Changing an antibody against a HicA toxin, one mutant at a time

The target is a HicA family toxin from a type II toxin-antitoxin system in the PVC group of bacteria. The site spans several strands, their adjoining loops and a neighboring helix, mixing hydrophobic side chains with charged ones.

Target sequence: MVRRQAIFQTSLSRQREQKRPSTKGRQVLAALLRIGWTIKRQVGSHQLLEKAGWSDFVFAFHDREEIGPKMLSRIAKKTGLRPEDL

Starting antibody Fv: VH: QVQLVQSGAEVKKPGSSVKVSCKASGGNLDNSLISWVRQAPGQGLEWMGGIFFQMGRTNYAQKFQGRVTITADESTSTAYMELSSLRSEDTAVYYCARLDFSQPDPSGSFISGFDIWGQGTTVTVSS VL: QSALTQPASVSASPGQSITISCTGTSSDVGQLKGVSWYQQHPGKAPKLLIFDVTKRPSGVSHRFSGSKSGNTASLTISGLQAEDEADYYCASFDSGDTIVFGTGTKVTVL

Backbone model:
Amino acid sequence: MVRRQAIFQTSLSRQREQKRPSTKGRQVLAALLRIGWTIKRQVGSHQLLEKAGWSDFVFAFHDREEIGPKMLSRIAKKTGLRPEDL
Amino acid sequence: QVQLVQSGAEVKKPGSSVKVSCKASGGNLDNSLISWVRQAPGQGLEWMGGIFFQMGRTNYAQKFQGRVTITADESTSTAYMELSSLRSEDTAVYYCARLDFSQPDPSGSFISGFDIWGQGTTVTVSS
Amino acid sequence: QSALTQPASVSASPGQSITISCTGTSSDVGQLKGVSWYQQHPGKAPKLLIFDVTKRPSGVSHRFSGSKSGNTASLTISGLQAEDEADYYCASFDSGDTIVFGTGTKVTVL
């Protein structure tokens, strides 16, 4: 838990130093789809995602919403998302 | 089948805070939005806010922004609602309710129902 | 935050049908996304009757049906019975992924 949060926080700090890093909901969702998640259902701007071998995951973020390092760490724990997938 | 069991009635003084619990039994809340809805005496239902249980992400009604805090404890399948700076008009029955994203709809369309409600918690704010 | 508008009360005799309207009253709720309907008897928690505009959960009588046209959703109770005497609420998402309840309708069985 703590190690994954630290890894994401460090990566996000480097993105800010380069002036235009953005980790928005649509970017995180796109990364989840690239690593094999698929949309099972959609509820407004929220999606229930599925992937074989994993429990279903509710992606509850708007496309333009900024997702911070603490929340990225929670997503990583539930989905296997890594900083390099973004 | 999942049931939501809420903590007991509370009597509070103006200016204090109240924290109400909502515990799931007979299942988990992993794919659920847990909402808090209150009902003042003789009044209608009023949505206060909710939490996506798995992620801990919250949304609050604008009226309660800054006074309400909703949290979740995955290990005990319990959601909490804390309302601060209580006033007499906060006297109400407070419900938790579940919206379950995992319920299948053959069409794959939007699922929008609170299918399970807690029994309600009466909060009385008086001097 | 606006409430969805419902009639304050509706009454009819046993065996008749009634319709309860639910109308969006602001731009935030004007499209009525994912409408649900709830029945509440005095002193009890609400019970889900209809979700996703038209769908009934298991155990809910086919006498309850839902529909939507434009900015108005409707709940119809056919074959009205004494136990249908209760308060009824609609709910919908608004544009901010928050939830808005209707003002509530008291149904009286004459």

Every structure and outcome here is computed rather than measured. Residues marked heavy or light belong to the antibody, and all others to the target. Numbering runs sequentially along each chain, not by an antibody scheme. Each mutant is compared with the parent sequence, the best design up to that point.

We begin with heavy R57K and light G34Y. Heavy Arg57, in CDR-H2, hydrogen bonds to His46 and the Ala60 backbone, touches Phe61 and forms a salt bridge with Glu65. Light Gly34, in CDR-L1, has no steady contact. The mutant is predicted to bind more tightly and becomes the parent sequence. The lysine gives up His46 but keeps the other interactions, while the tyrosine covers Val43 and hydrogen bonds to the Gly44 backbone. That added coverage may explain the gain, though either substitution could contribute.

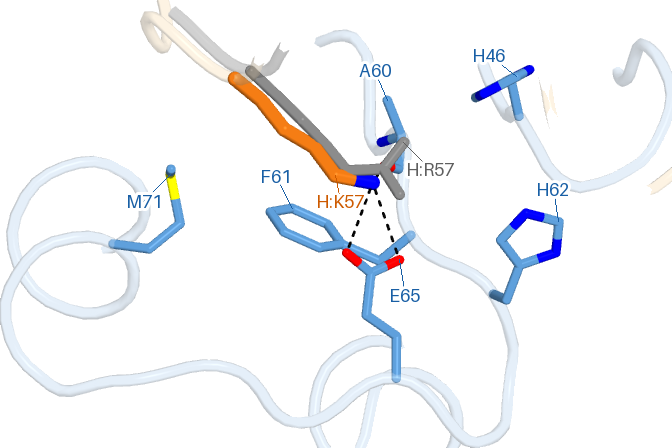
Heavy R57K near His46, Ala60, Phe61 and Glu65, with the old side chain gray, the new one orange and target residues blue. These views use one predicted model apiece and draw its polar contacts as dashes; only those that persist from model to model count as bonds in the text.

Next comes heavy F52I/K57R/P104Y. Heavy Phe52, in CDR-H2, lies against His46, Val58 and Ala60, heavy Lys57 pairs with Glu65, and heavy Pro104, in CDR-H3, has no steady partner. The combination is computed to be unfavorable. The isoleucine loses His46, the arginine keeps the salt bridge and the tyrosine hydrogen bonds to Arg41. These contacts reveal no clear cause.

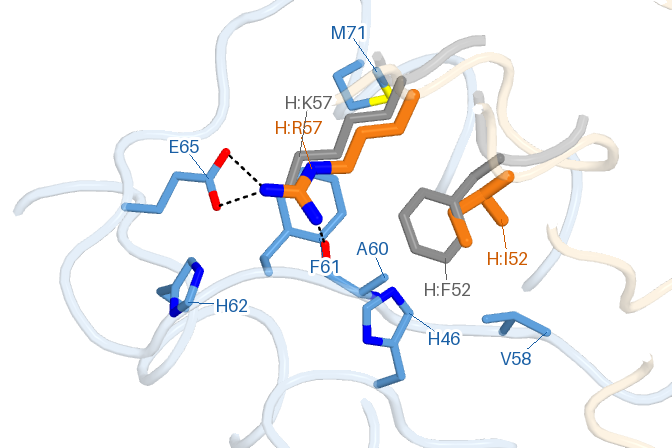
Heavy K57R and F52I near His46, Val58, Ala60 and Glu65.

Heavy M55L/L99F comes with light Q31N. Heavy Met55, in CDR-H2, sits among Phe57, Phe61, Met71 and Ile75, its backbone bonded to Arg74. Heavy Leu99 and light Gln31 make no steady contact. This mutant is predicted to bind far more tightly and is carried forward. The leucine keeps the methionine's partners and also rests against Arg74. Heavy Phe99 only grazes Arg41 and Val43, and light Asn31 stays clear. Elsewhere in CDR-H3, heavy Phe110 moves from Val43 to Lys40, and heavy Ile111 and Ser112 gain hydrogen bonds to Arg41. A better seated loop may matter as much as the leucine's fit.

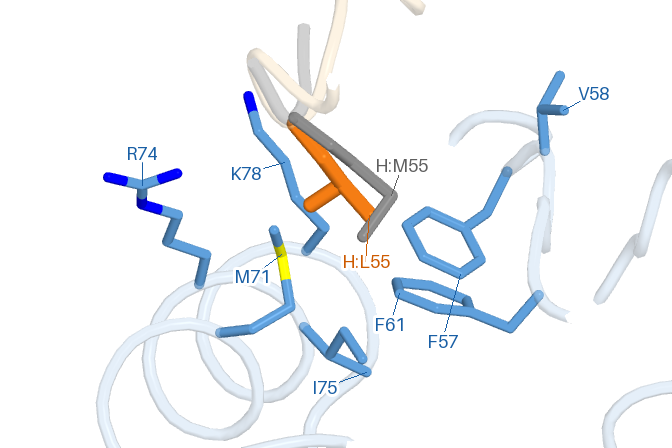
Heavy M55L among Phe57, Phe61, Met71, Arg74 and Ile75.

In heavy D100Y/S102Y with light D97H, both original heavy residues brush Arg41, and heavy Ser102 also brushes Leu48. Light Asp97, in CDR-L3, touches His46 and hydrogen bonds to His62. The set is predicted to impair binding severely. The histidine bonds to Ser45 and His62, but neither tyrosine finds a steady partner, and heavy Phe101 and Ile111 lose their backbone bonds to Arg41. The bulky rings may distort CDR-H3.

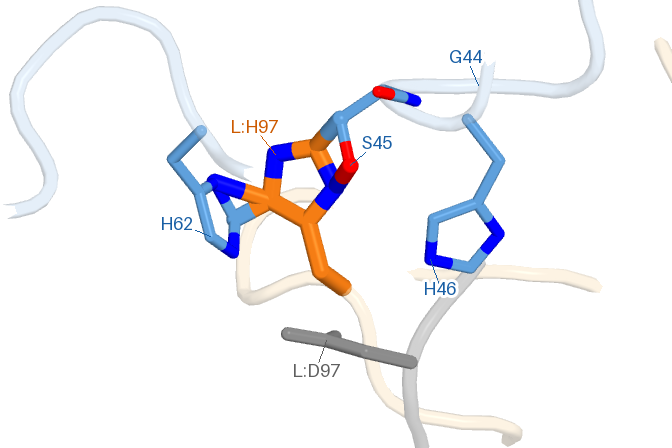
Light D97H beside Ser45, His46 and His62.

Heavy L55D/D100N/S102T changes the leucine in the Phe57, Phe61 and Met71 pocket, along with the same two lightly engaged CDR-H3 residues. It is predicted to destabilize the complex greatly. The aspartate retains only Phe61, the asparagine has no steady contact and the threonine meets Leu48. Putting a charge in a hydrophobic pocket is the likeliest cost.

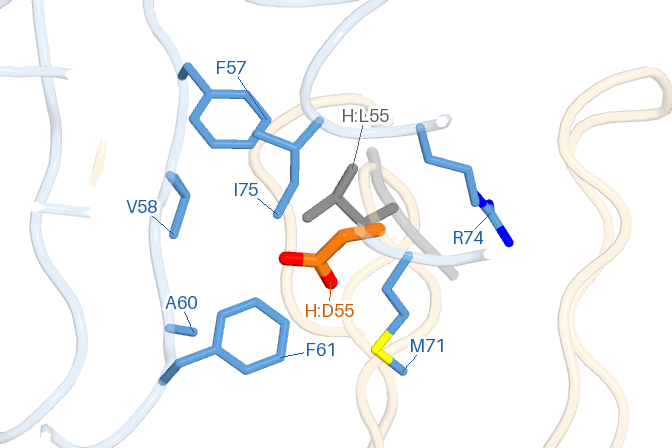
Heavy L55D near Phe57, Phe61, Met71 and Ile75.

Heavy N31D/F52H/L55R replaces heavy Asn31, which touches Val58 from CDR-H1, together with heavy Phe52 beside Val58 and Ala60 and heavy Leu55 in the pocket. The result is computed to be highly unfavorable. The mutant cannot be placed reliably on the target, so its contacts are unknown. Plausibly, this hydrophobic surface tolerates so much polarity poorly.

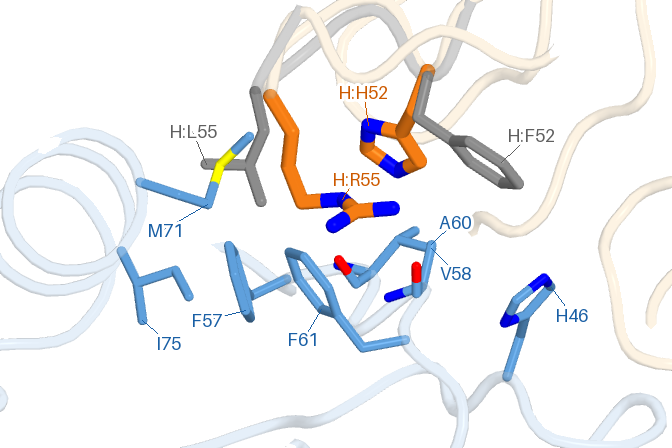
Heavy L55R and F52H near Phe57, Val58 and Phe61, with the mutant laid onto the parent sequence's pose.

Heavy F52M/G56W is paired with light Y34S. Heavy Phe52 contacts His46, Val58 and Ala60, heavy Gly56 skims Arg74, and light Tyr34 covers Val43 and Gly44. The mutant is predicted to bind more weakly. The tryptophan leans on Arg74, but the methionine loses Ala60 and the serine scarcely reaches Val43. Uncovering that valine may outweigh the added contact.

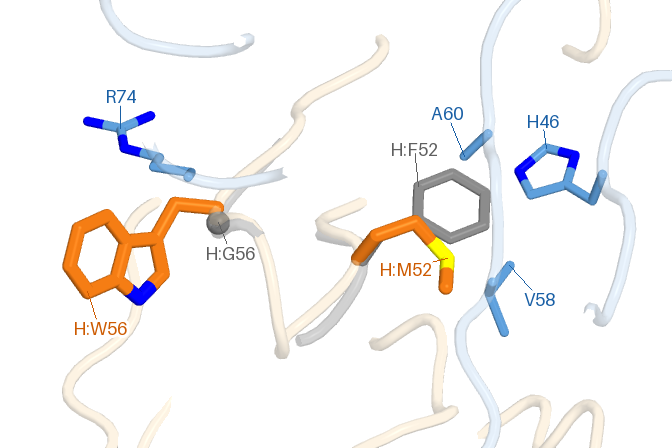
Heavy F52M and G56W with His46, Val58, Ala60 and Arg74.

Heavy F52L/I111S with light Y34N revisits those two aromatic residues and changes heavy Ile111, whose backbone bonds to Arg41. These substitutions are predicted to impair binding sharply. The serine preserves the backbone bond, but the leucine keeps only Val58, and the asparagine touches Val43 without holding Gly44. Thinner contact in both places may be responsible.

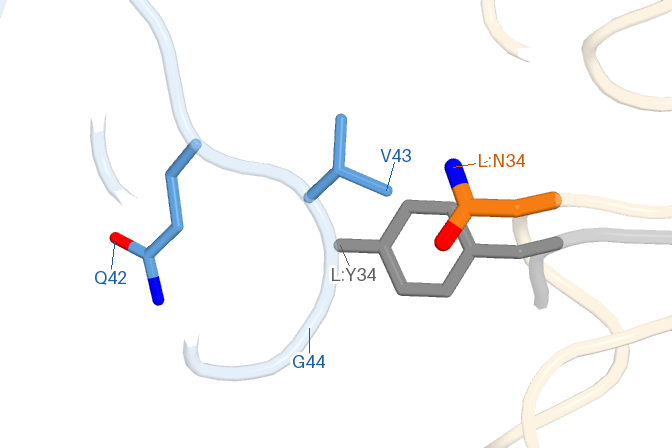
Light Y34N beside Gln42, Val43 and Gly44.

Heavy D100G and light Y34W/D97F alter a faint contact with Arg41, the tyrosine bonded to the Gly44 backbone and the aspartate bonded to His62. The mutant is predicted to bind much more weakly. The new rings touch Val43, Gly44 and His46, but both hydrogen bonds vanish, suggesting that bulk does not replace polar contacts here. The glycine, which has no steady partner, may also loosen CDR-H3.

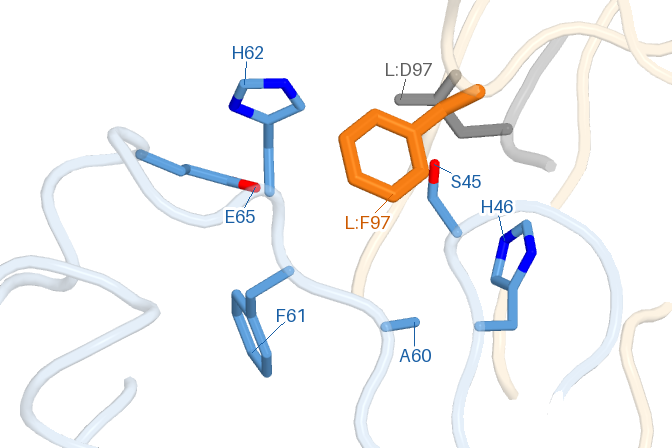
Light D97F near Ser45, His46 and His62.

Heavy F52V/P104K/S112T changes the ring against His46, Val58 and Ala60, a proline with no steady contact, and a serine bonded to Arg41. It is predicted to stabilize the complex and becomes the parent sequence. The threonine keeps the bond and adds contact with Val43, probably through its extra methyl group. The lysine stays clear of the target, and the valine holds Val58 and Ala60, so a ring is evidently optional there. The gain comes even though heavy Gln54 slips off Lys78 and heavy Leu55 loses some contact with Arg74 and Ile75.

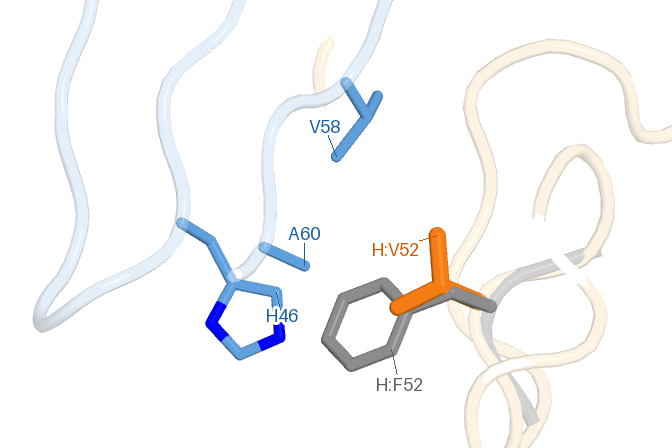
Heavy F52V with His46, Val58 and Ala60.

Heavy L55A/D100T comes with light G96K. Heavy Leu55 now contacts Phe57, Phe61 and Met71, while heavy Asp100 grazes Arg41 and light Gly96 grazes His62. The combination is computed to be unfavorable. The threonine gains a backbone bond to Arg41 and the lysine remains peripheral. The alanine loses Phe61 and Met71, probably leaving the pocket underfilled.

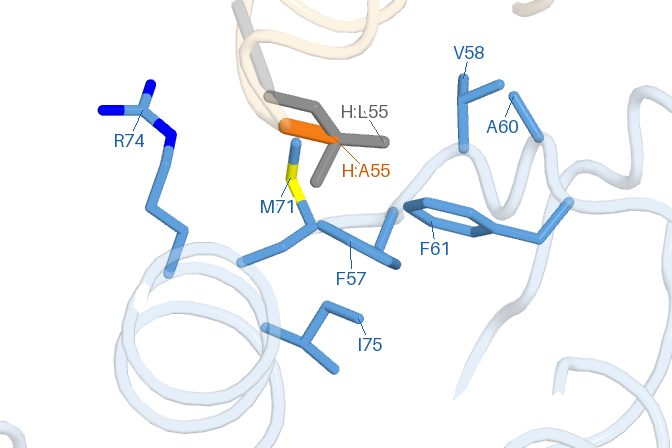
Heavy L55A near Phe57, Phe61 and Met71.

In heavy G56E/S109N, the glycine lies just within reach of Arg74 and the serine has no steady partner. Predicted binding is essentially unchanged. The glutamate forms a salt bridge with Arg74, while the asparagine makes no lasting contact. The charge pair may only repay the cost of shedding water.

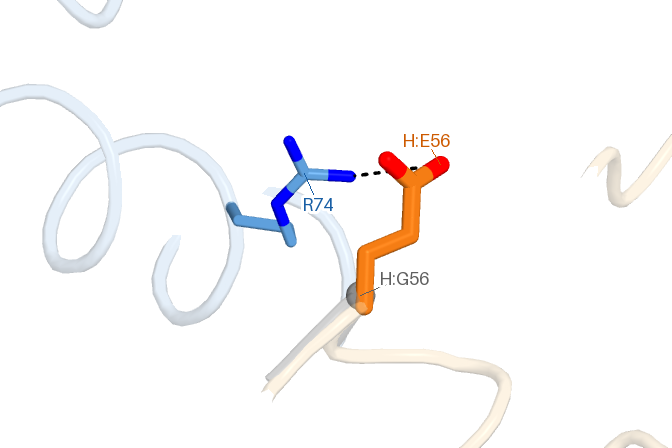
Heavy G56E beside Arg74.

Heavy G56E/S109N is then combined with light P57L, at a CDR-L2 proline that has no steady target contact. This is computed to be neutral. The salt bridge recurs, and the leucine does not engage the target, which probably explains why it adds nothing.

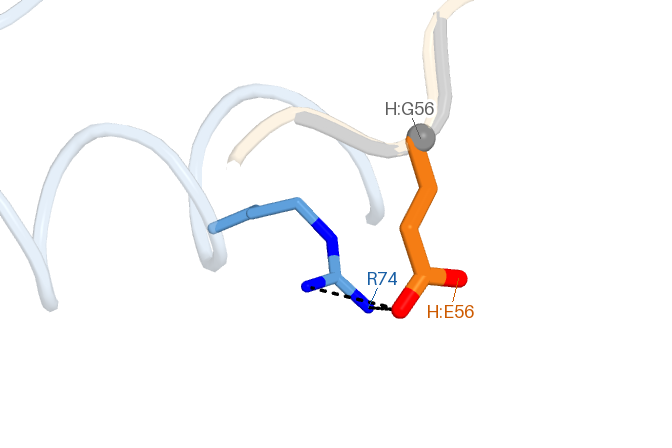
Heavy G56E and its neighbor Arg74.

Heavy N31D/F99Y is joined by light F93Y. Heavy Asn31 touches Leu48 and Val58, and both phenylalanines rest on Val43. The mutant is predicted to destabilize the complex. Light Tyr93 keeps Val43, but heavy Tyr99 trades it for a hydrogen bond to Arg41, and heavy Thr112 loses its own bond there. The aspartate sits close to Asp56, so repulsion probably contributes.

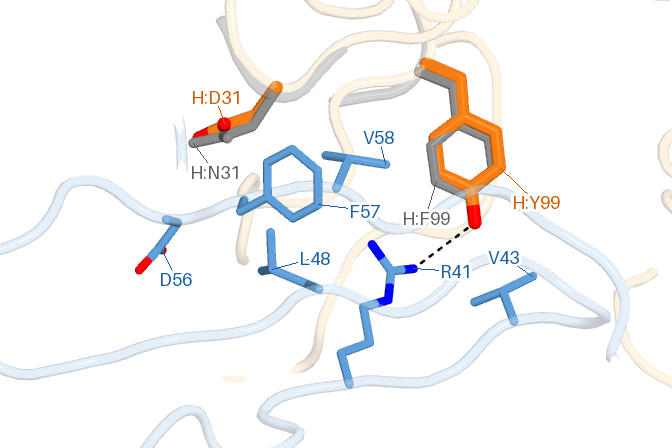
Heavy N31D and F99Y with Arg41, Val43, Asp56 and Val58.

Heavy G56E/Q103K changes the glycine near Arg74 and a CDR-H3 glutamine without steady contacts. It is predicted to bind about as well as the parent sequence. The salt bridge forms again, the lysine finds no partner, and light Ser95 gains hydrogen bonds to Ser45. Extra polar contacts apparently need not bring a net gain.

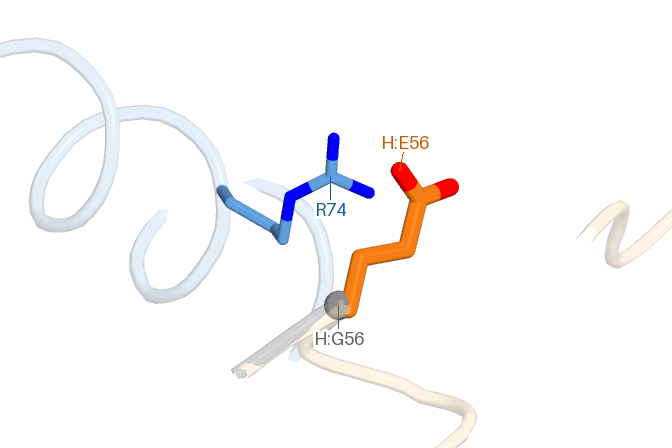
Heavy G56E next to Arg74.

Heavy S102T accompanies light Y34K/D97N. Heavy Ser102 brushes Leu48, light Tyr34 covers Val43, and light Asp97 bonds to Ser45 and His62. The set is predicted to impair binding. The threonine touches Leu48 and Asp56, and the asparagine bonds to Ser45 and His46 but loses His62. The lysine leaves Val43 and only skims Gln42, perhaps because a charged chain suits that hydrophobic spot poorly.

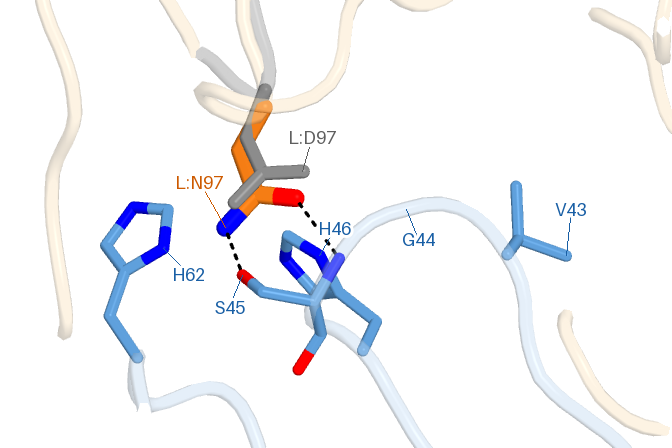
Light D97N near Ser45, His46 and His62.

Heavy F101A/F110P comes with light Y34M. Heavy Phe101 spans Val43, His46 and Val58, heavy Phe110 lies along Lys40 and Arg41, and light Tyr34 rests on Val43. The mutant is computed to be strongly unfavorable. The alanine keeps only its backbone bond to Arg41, the proline touches Arg41 and Val43, and the methionine makes only glancing contact. Heavy Ile111 and Thr112 lose their bonds to Arg41, suggesting that removing the rings also unsettles CDR-H3.

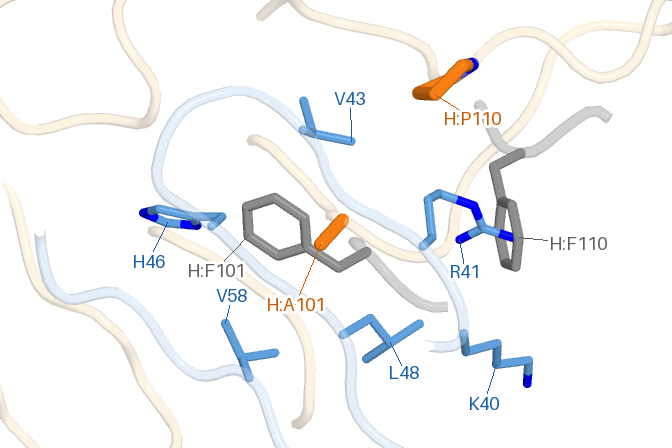
Heavy F101A and F110P with Lys40, Arg41, Val43, His46 and Val58.

Heavy F101D with light G96L replaces the same central phenylalanine and the glycine at the edge of His62. It is predicted to bind far more weakly. The aspartate forms a salt bridge with Arg41 and touches Leu48 and Val58, while the leucine reaches Val43 and His46. Heavy Ile111 and Thr112 again let go of Arg41. The charge pair seems a poor exchange for the ring and those bonds.

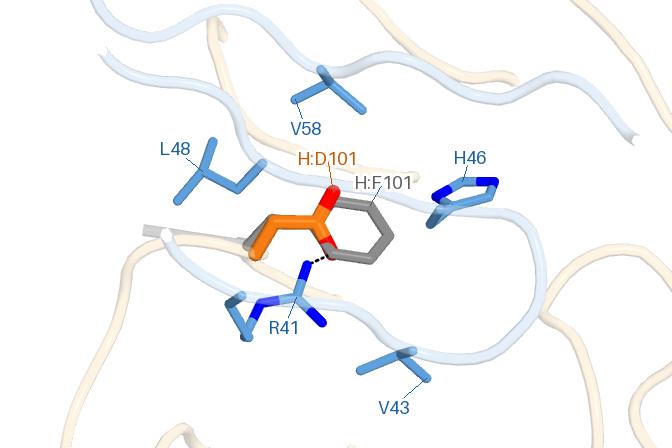
Heavy F101D among Arg41, Val43, His46, Leu48 and Val58.

The best design overall carries heavy F52V/M55L/R57K/L99F/P104K/S112T and light Q31N/G34Y. It is predicted to bind far more tightly than the starting antibody, with a confidently modelled interface.

Final sequence: VH: QVQLVQSGAEVKKPGSSVKVSCKASGGNLDNSLISWVRQAPGQGLEWMGGIVFQLGKTNYAQKFQGRVTITADESTSTAYMELSSLRSEDTAVYYCARFDFSQKDPSGSFITGFDIWGQGTTVTVSS VL: QSALTQPASVSASPGQSITISCTGTSSDVGNLKYVSWYQQHPGKAPKLLIFDVTKRPSGVSHRFSGSKSGNTASLTISGLQAEDEADYYCASFDSGDTIVFGTGTKVTVL

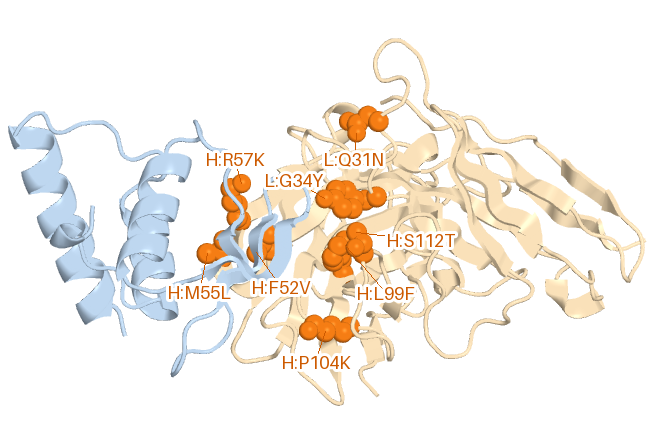
The whole final complex, with the target pale blue, the antibody pale orange and the side chains that differ from the start as orange spheres.

Since the substitutions came in groups, the lessons for single positions are inferences. The predictions favor two hydrophobic anchors: leucine at heavy 55 in the Phe57, Phe61 and Met71 pocket, and phenylalanine at heavy 101 across Val43, His46 and Val58. Val43 is best surrounded by further rings at heavy 99 and light 93, tyrosine at light 34 and threonine at heavy 112. Valine at heavy 52 suffices for Val58 and Ala60.

Around that core, the predictions favor hydrogen bonds to Arg41 from heavy 101, 111 and 112, lysine at heavy 57 facing Glu65, and aspartate at light 97 by Ser45 and His62. The salt bridge from heavy Glu74 to Lys78 persists from the start, whereas adding one to Arg74 brings no predicted benefit. They argue against shrinking or charging either anchor, placing an acid beside Asp56, and replacing heavy Asp100, which may support CDR-H3 despite its scant contact with the target.